# A Nanobody Against Bacterial Mannose-6-Phosphate Isomerase

The target is a bacterial mannose-6-phosphate isomerase, or possibly one domain of it. The site addressed by the nanobody combines β-strands with neighbouring loops.

Target sequence: MLVRDEERSQPVERESFRGGEGKIYVSYFLNEERDEPGALRVMRITIPPGSSIGYHQHVGEEEVYLILKGRGEVNDNGEISEVKSGDMVLTRSGFYHGIRNIGDEPLELFAMVSKV

Starting nanobody: QVQLQESGGGTVQPGGSLKLSCSAAPEVLSSEAFIGWFRQAPGQEREFVAGIIWVDGKTYYADSVKGRFTISRDNAMNAVYLQMNSVKAEDTAVYYCAAKTPFGRYRSESEYKYWGQGTQVTVSS

Here is the predicted structure of the unmutated complex.
């Protein structure tokens, strides 16, 4: 299945996402009506300077962040690290993560959630 | 509307034990809470002692207290504890409870959003 760039949803604004700071913007590649149990969720996420996705747990699912642009700081299940373009963070079921923008430009990432 | 409140300070003999408590308002203890203990001796800068991520209980310690102090949490009581064992004269200080997000530098006092008023610990014979 090919999904064209123009077929992505318009960005959805999320405030205090997962208890984080500020606002983030989420664009979905797949139709929301097709986000079923066992389906992939595939997103581009834009995190403005000073904003974050809060530290949270995944249960029955796992998530990949692939950093596309900008500078981030990830809390990877208790371990804090800076991340940059090309870096990937995998959070397995039962583990916690969060990410914040520590740069002056938008932090852009690809996110994929898969049920396990 | 008290955000953080320390208790349990007092006088203890060298080699003794003391348990400090930090009560936190529920709005401080969101899933994004990191609770830290700092201490300040007279004429010294405030220094990090120990910290805990509220939601998963992961703990962090300054080298000077590793093996002697234990930080823990009680979800039911909305409280964080600092168990101080094998105390030394250099542990004499005002102890502060503080809160921030679980990002950045746990040792940097400027990153903490909420602070308690402090509780005195004195190690003396």
């Amino acid at each position: 299945m090919l999904v064209r760039d123009e077929e992505r949803s318009q960005p959805v604004e999320r405030e205090s996402f997962r208890g984080g700071e500020g606002k983030i913007y989420v664009s979905y590649f797949l139709n929301e009506e097709r986000d079923e149990p066992g389906a992939l969720r595939v997103m581009r996420i834009t995190i403005p300077p000073g904003s974050s996705i809060g530290y949270h747990q995944h249960v029955g699912e796992e998530e990949v962040y692939l950093i596309l642009k900008g500078r981030g700081e990830v809390n990877d299940n208790g371990e804090i690290s800076e991340v940059k373009s090309g870096d990937m963070v995998l959070t397995r079921s039962g583990f916690y993560h969060g990410i914040r923008n520590i740069g002056d430009e938008p932090l852009e990432l690809f996110a994929m959630v898969s049920k396990v | 509307q008290v955000q953080l409140q320390e208790s349990g300070g007092g006088t203890v003999q060298p080699g003794g034990s003391l348990k400090l408590s930090c009560s936190a308002a529920p709005e401080v203890l969101s899933s994004e809470a990191f609770i830290g203990w700092f201490r300040q001796a007279p004429g010294q800068e405030r220094e990090f002692v120990a910290g805990i991520i509220w939601v998963d209980g992961k703990t962090y310690y300054a080298d000077s207290v590793k093996g002697r102090f234990t930080i823990s949490r009680d979800n039911a009581m909305n409280a964080v504890y600092l168990q101080m064992n094998s105390v030394k004269a250099e542990d004499t200080a005002v102890y502060y409870c503080a809160a921030k997000t679980p990002f950045g530098r746990y040792r940097s006092e400027s990153e903490y959003k909420y602070w308690g008023q402090g509780t005195q610990v004195t190690v003396s014979s």

Numbering is sequential along each chain and follows no antibody scheme. The strands contribute target residues S52, I53, E73, N75, I80, Y96, G98, I99 and R100, and the loops contribute G19, G20, E21, Y55, N77 and G78.

All structures and binding outcomes here come from computation, and none is a measurement. Each design is made from the best one so far, the incumbent, and compared with it. Substitutions always refer to the binder.

## The contacts at Y55, E21 and I80

The first design is V55->M/Y106->F. In CDR2, the binder's V55 packs against the target's Y55 and Y96, while Y106 of CDR3 rests on target I80. The predicted effect is positive, and this design becomes the incumbent. Both new side chains keep the old partners. Methionine can mould itself to aromatic rings, and phenylalanine offers isoleucine a ring without a polar hydroxyl, but this comparison alone cannot divide the credit.

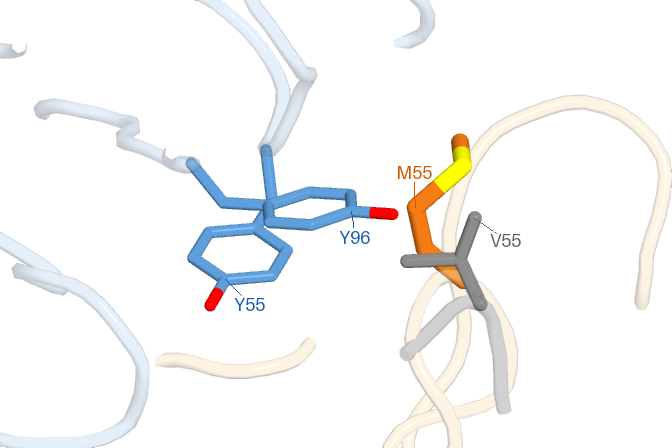
V55->M beside target Y55 and Y96, with the old side chain in gray, the new one in orange and target residues in blue. Here and below, any dashes link polar atoms that lie close in one sampled model; the discussion ignores those that don't recur across predictions.

T101->Y replaces a CDR3 threonine that only grazes target E21. Predicted binding is much weaker, and no reliable bound arrangement emerges. A small, β-branched residue may be needed to shape the loop here, or the ring may simply lack room.

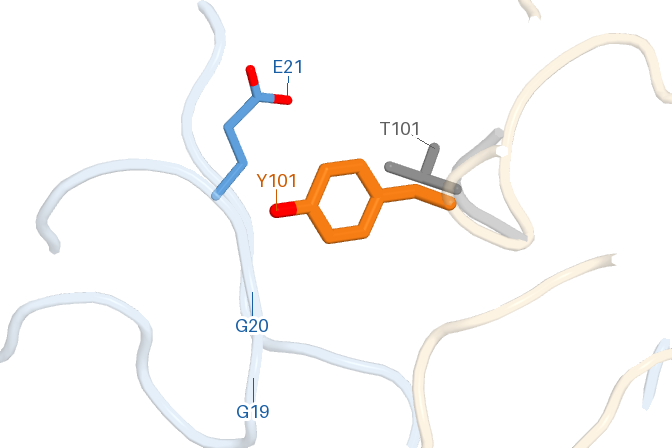
T101->Y with target G19, G20 and E21.

F106->N changes the ring lying against target I80. The result is a large predicted loss, with the binder's placement left uncertain. A short, polar amide is probably a poor cover for an aliphatic side chain.

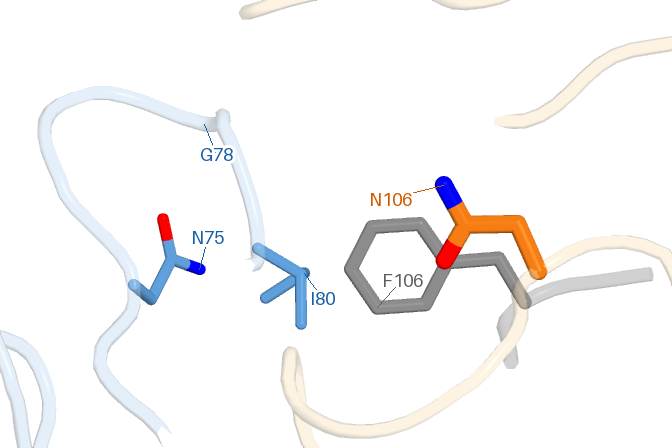
F106->N with target N75, G78 and I80.

## The strand face and the CDR2 contacts

F103->R alters the CDR3 residue that lies across target N75, G98, I99 and R100. This design scores far below the incumbent and has no dependable pose. Glycine leaves space on a strand surface that a flat ring can fill. Arginine likely fills it poorly, and would also bring a positive charge close to target R100.

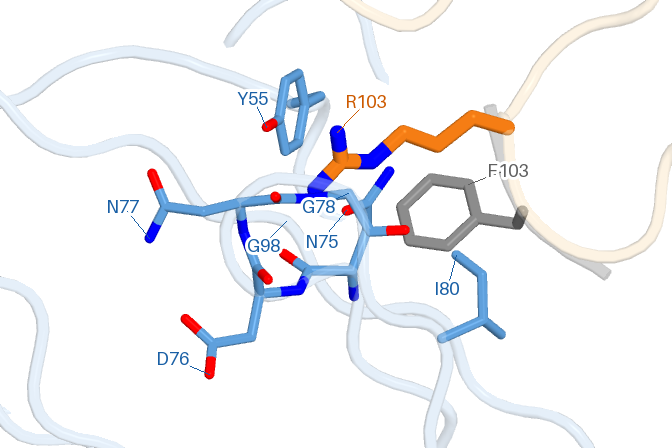
F103->R, overlaid on the earlier design's pose, with target residues including N75, I80 and G98.

D56->S/Y60->K changes two polar contacts in CDR2. D56 hydrogen-bonds to target Y55 and packs against both it and Y96, while Y60 hydrogen-bonds to the backbone of target G78. The predicted effect is strongly negative, and the complex cannot be placed with confidence. Serine is shorter than aspartate and uncharged, and lysine lacks tyrosine's rigid reach, so either substitution or both could be responsible.

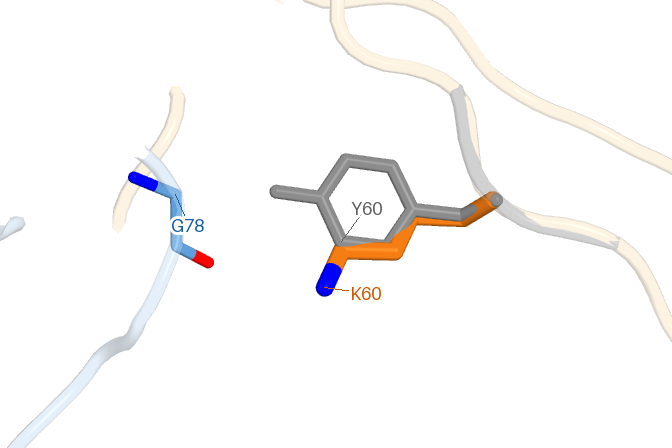
Y60->K, overlaid on the earlier design's pose, with target G78.

F103->P returns to the ring over target N75 and the G98 to R100 stretch. Predicted binding is far weaker, with no trustworthy pose. Proline covers much less surface and restricts the backbone. That could also disturb the binder's adjacent P102 and G104, whose backbones hydrogen-bond to target N75 and E73 in the starting complex.

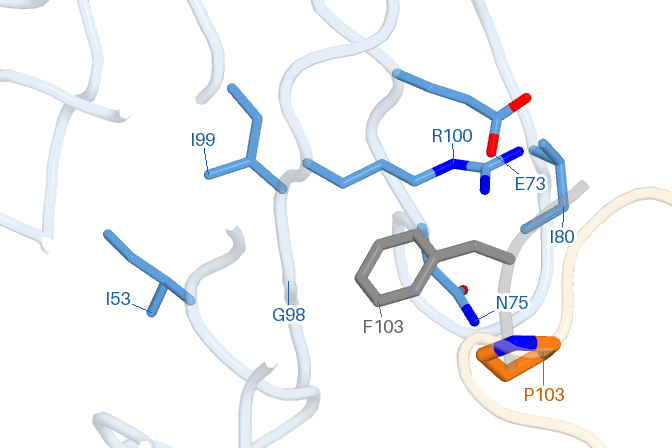
F103->P, overlaid on the earlier design's pose, with target residues including N75, G98, I99 and R100.

M55->V restores the original residue against target Y55 and Y96. Predicted binding is essentially unchanged, and the incumbent keeps its methionine. Valine touches the same tyrosines, and the binder's E32 gains a contact with target G54. Since this design differs from the start only by Y106->F, that substitution probably accounts for most of the earlier gain.

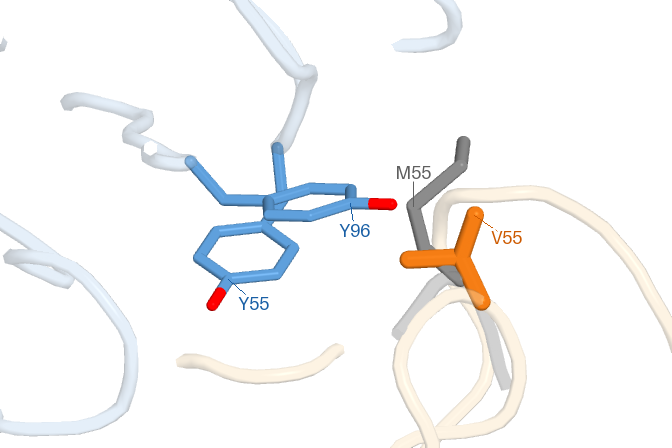
M55->V with target Y55 and Y96.

## CDR1 and CDR3 near the G19 to E21 loop

E32->F replaces a CDR1 glutamate that, in the incumbent, only brushes target G19 and Y55. It brings a predicted gain and is carried forward in the new incumbent. The phenylalanine makes just a glancing contact with target E21, so new packing hardly explains the result. Removing a negative charge near that glutamate may be what helps.

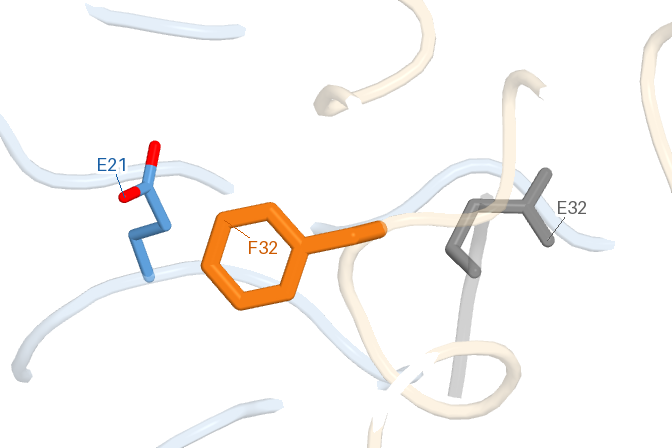
E32->F near target E21, with the old binder overlaid on the new pose.

T101->G/F106->D changes two CDR3 residues: T101, which now packs against target E21, and F106, which covers target I80. The pair scores far below the incumbent and yields no reliable pose. Glycine may loosen the loop, while aspartate sets a charge against a hydrocarbon surface. Their shares cannot be separated, though the loss agrees with the earlier result for a polar residue at 106.

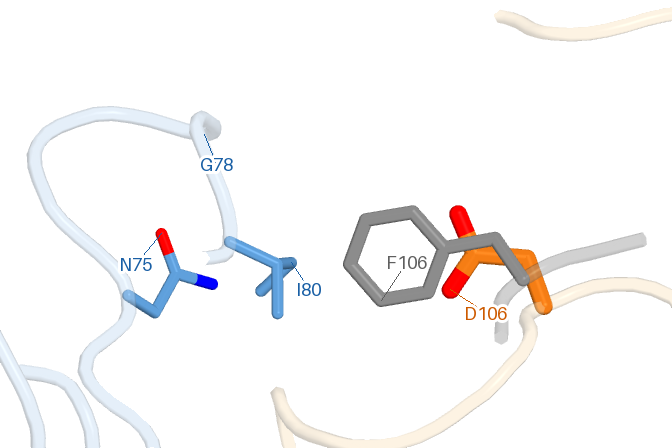
F106->D with target N75, G78 and I80.

P102->A/F103->L alters neighbours in the same loop. The backbone of P102 hydrogen-bonds to target N75, and F103 lies on N75, G98, I99 and R100. A large predicted loss follows, and the binding geometry is unresolved. Alanine can still form backbone hydrogen bonds but lacks proline's rigidity, and leucine lacks a flat face. This design does not show which matters more.

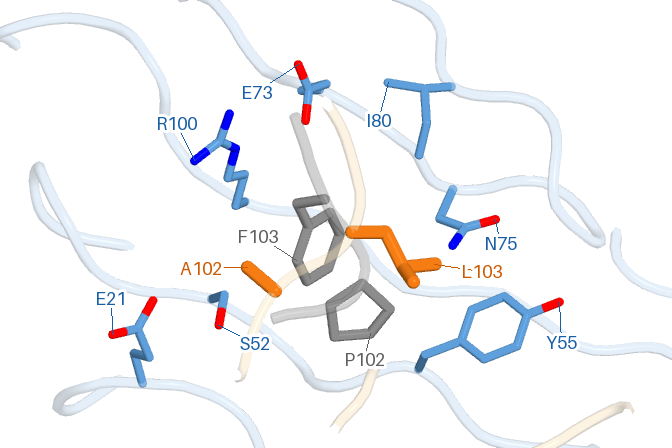
P102->A/F103->L, overlaid on the earlier design's pose, with target residues including E73, N75 and R100.

## The tyrosine pair, the strands and the CDR1 edge

D56->N/Y112->F makes two conservative substitutions. D56 hydrogen-bonds to target Y55 and packs against Y55 and Y96, whereas Y112 of CDR3 has no persistent contact with the target. The predicted effect is strongly negative. Yet N56 keeps the hydrogen bond and the packing, and F112 remains out of steady contact, so the contacts offer no explanation. The aspartate's charge may matter, or the hydroxyl of Y112 may support the nanobody's own structure.

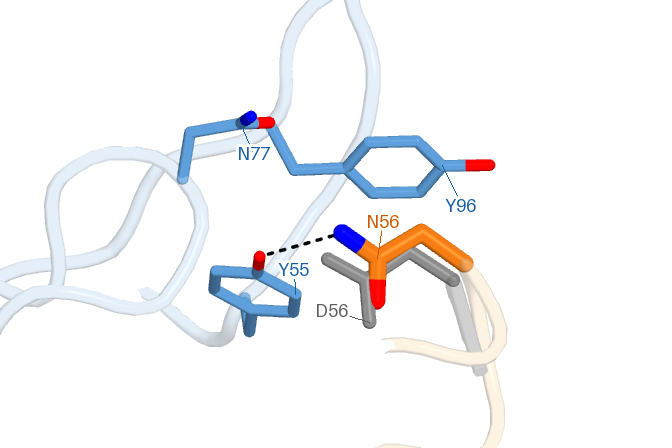
D56->N with target Y55, N77 and Y96.

F103->L now comes alone, replacing the ring over target N75, G98, I99 and R100 while the binder's P102 stays. Predicted binding is much weaker, again without a credible pose. Leucine is thus enough to cause a large loss without P102->A. Hydrophobicity alone seems insufficient here, perhaps because a branched side chain cannot lie flat on the strands.

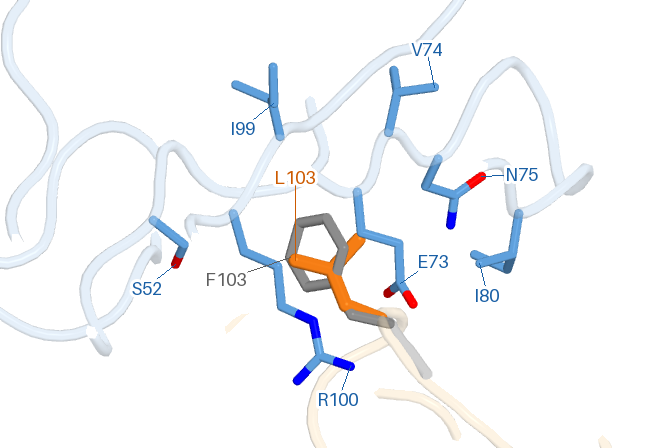
F103->L, overlaid on the earlier design's pose, with target residues including N75, I99 and R100.

F32->L changes the CDR1 ring that lightly touches target E21. The design scores about level with the incumbent, which retains F32. Leucine makes no lasting contact with the target, so the ring appears dispensable. This fits the idea that the earlier gain comes from removing glutamate.

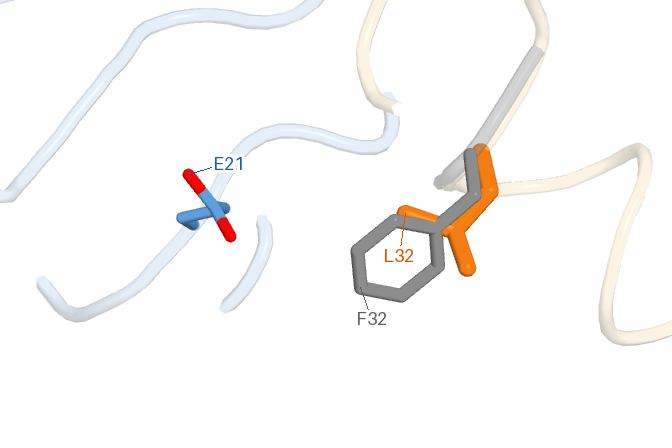
F32->L near target E21.

F103->Y adds a hydroxyl to the ring that meets target N75, G98, I99 and R100. The predicted loss is large, and no convincing complex forms in the model. Aromatic character is apparently not sufficient either. The space may be too short for the hydroxyl, or may bury it without a hydrogen-bond partner.

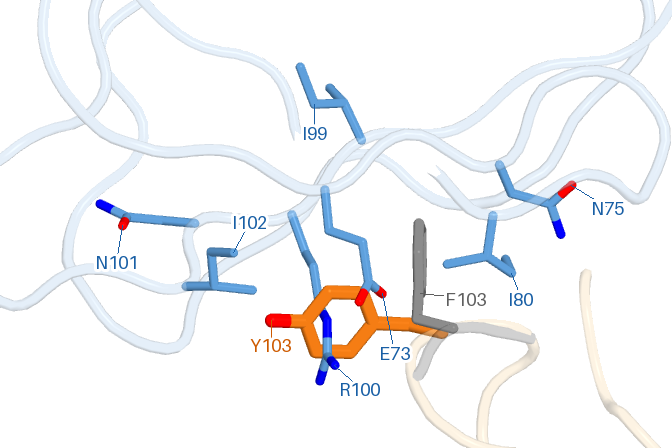
F103->Y, overlaid on the earlier design's pose, with target residues including E73, I99 and R100.

S31->Y/F103->R pairs substitutions in CDR1 and CDR3. S31 hydrogen-bonds to the backbone of target G19, and F103 covers the strand surface around target G98. The design scores far below the incumbent, with no secure placement. F103->R gives a large predicted loss even alone, so little can be learned about Y31 except that it does not compensate.

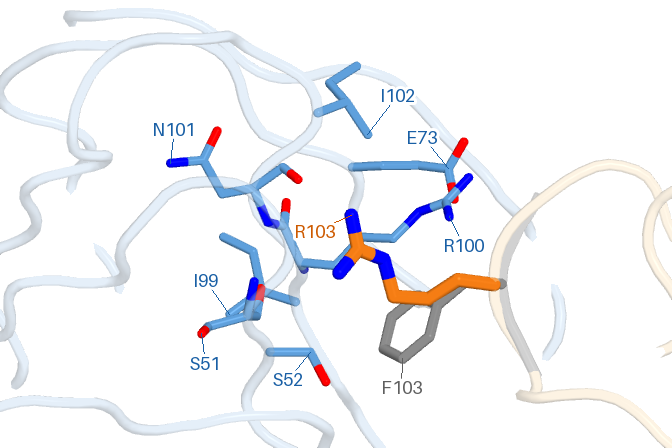
F103->R, overlaid on the earlier design's pose, with target residues including E73, I99 and R100.

## The whole interface

The best design overall carries E32->F/V55->M/Y106->F. Its predicted binding is stronger than that of the starting nanobody, and its interface is modelled with moderate confidence.

Final nanobody: QVQLQESGGGTVQPGGSLKLSCSAAPEVLSSFAFIGWFRQAPGQEREFVAGIIWMDGKTYYADSVKGRFTISRDNAMNAVYLQMNSVKAEDTAVYYCAAKTPFGRFRSESEYKYWGQGTQVTVSS

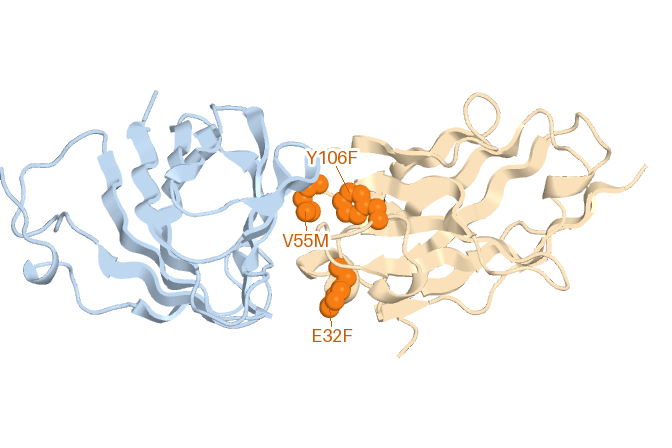
The final complex, with the target in pale blue, the binder in pale orange and the side chains that differ from the start as orange spheres.

Above all, the predictions favor phenylalanine at binder position 103, over target N75, G98, I99 and R100. Arginine, proline, leucine and tyrosine each bring a large predicted loss there. On either side, the backbones of the binder's P102 and G104 hydrogen-bond to target N75 and E73. Target I80 is best served by a nonpolar ring at binder position 106, with phenylalanine apparently ahead of tyrosine and small polar residues disfavored. Threonine is preferred at 101, where designs with tyrosine or glycine fare poorly, although glycine is never tested alone.

In CDR2, either methionine or valine at 55 suits the target's Y55 and Y96. The binder's D56 and Y60, which hydrogen-bond to target Y55 and G78, are safest retained, as is Y112, though the evidence for each comes only from paired substitutions. The binder's I53 on target Y55 and K58 on target N77 and G78 are untested, and the S31 bond to target G19 is never probed alone. At binder position 32, near target E21, the predictions favor an uncharged, hydrophobic side chain such as phenylalanine or leucine over glutamate.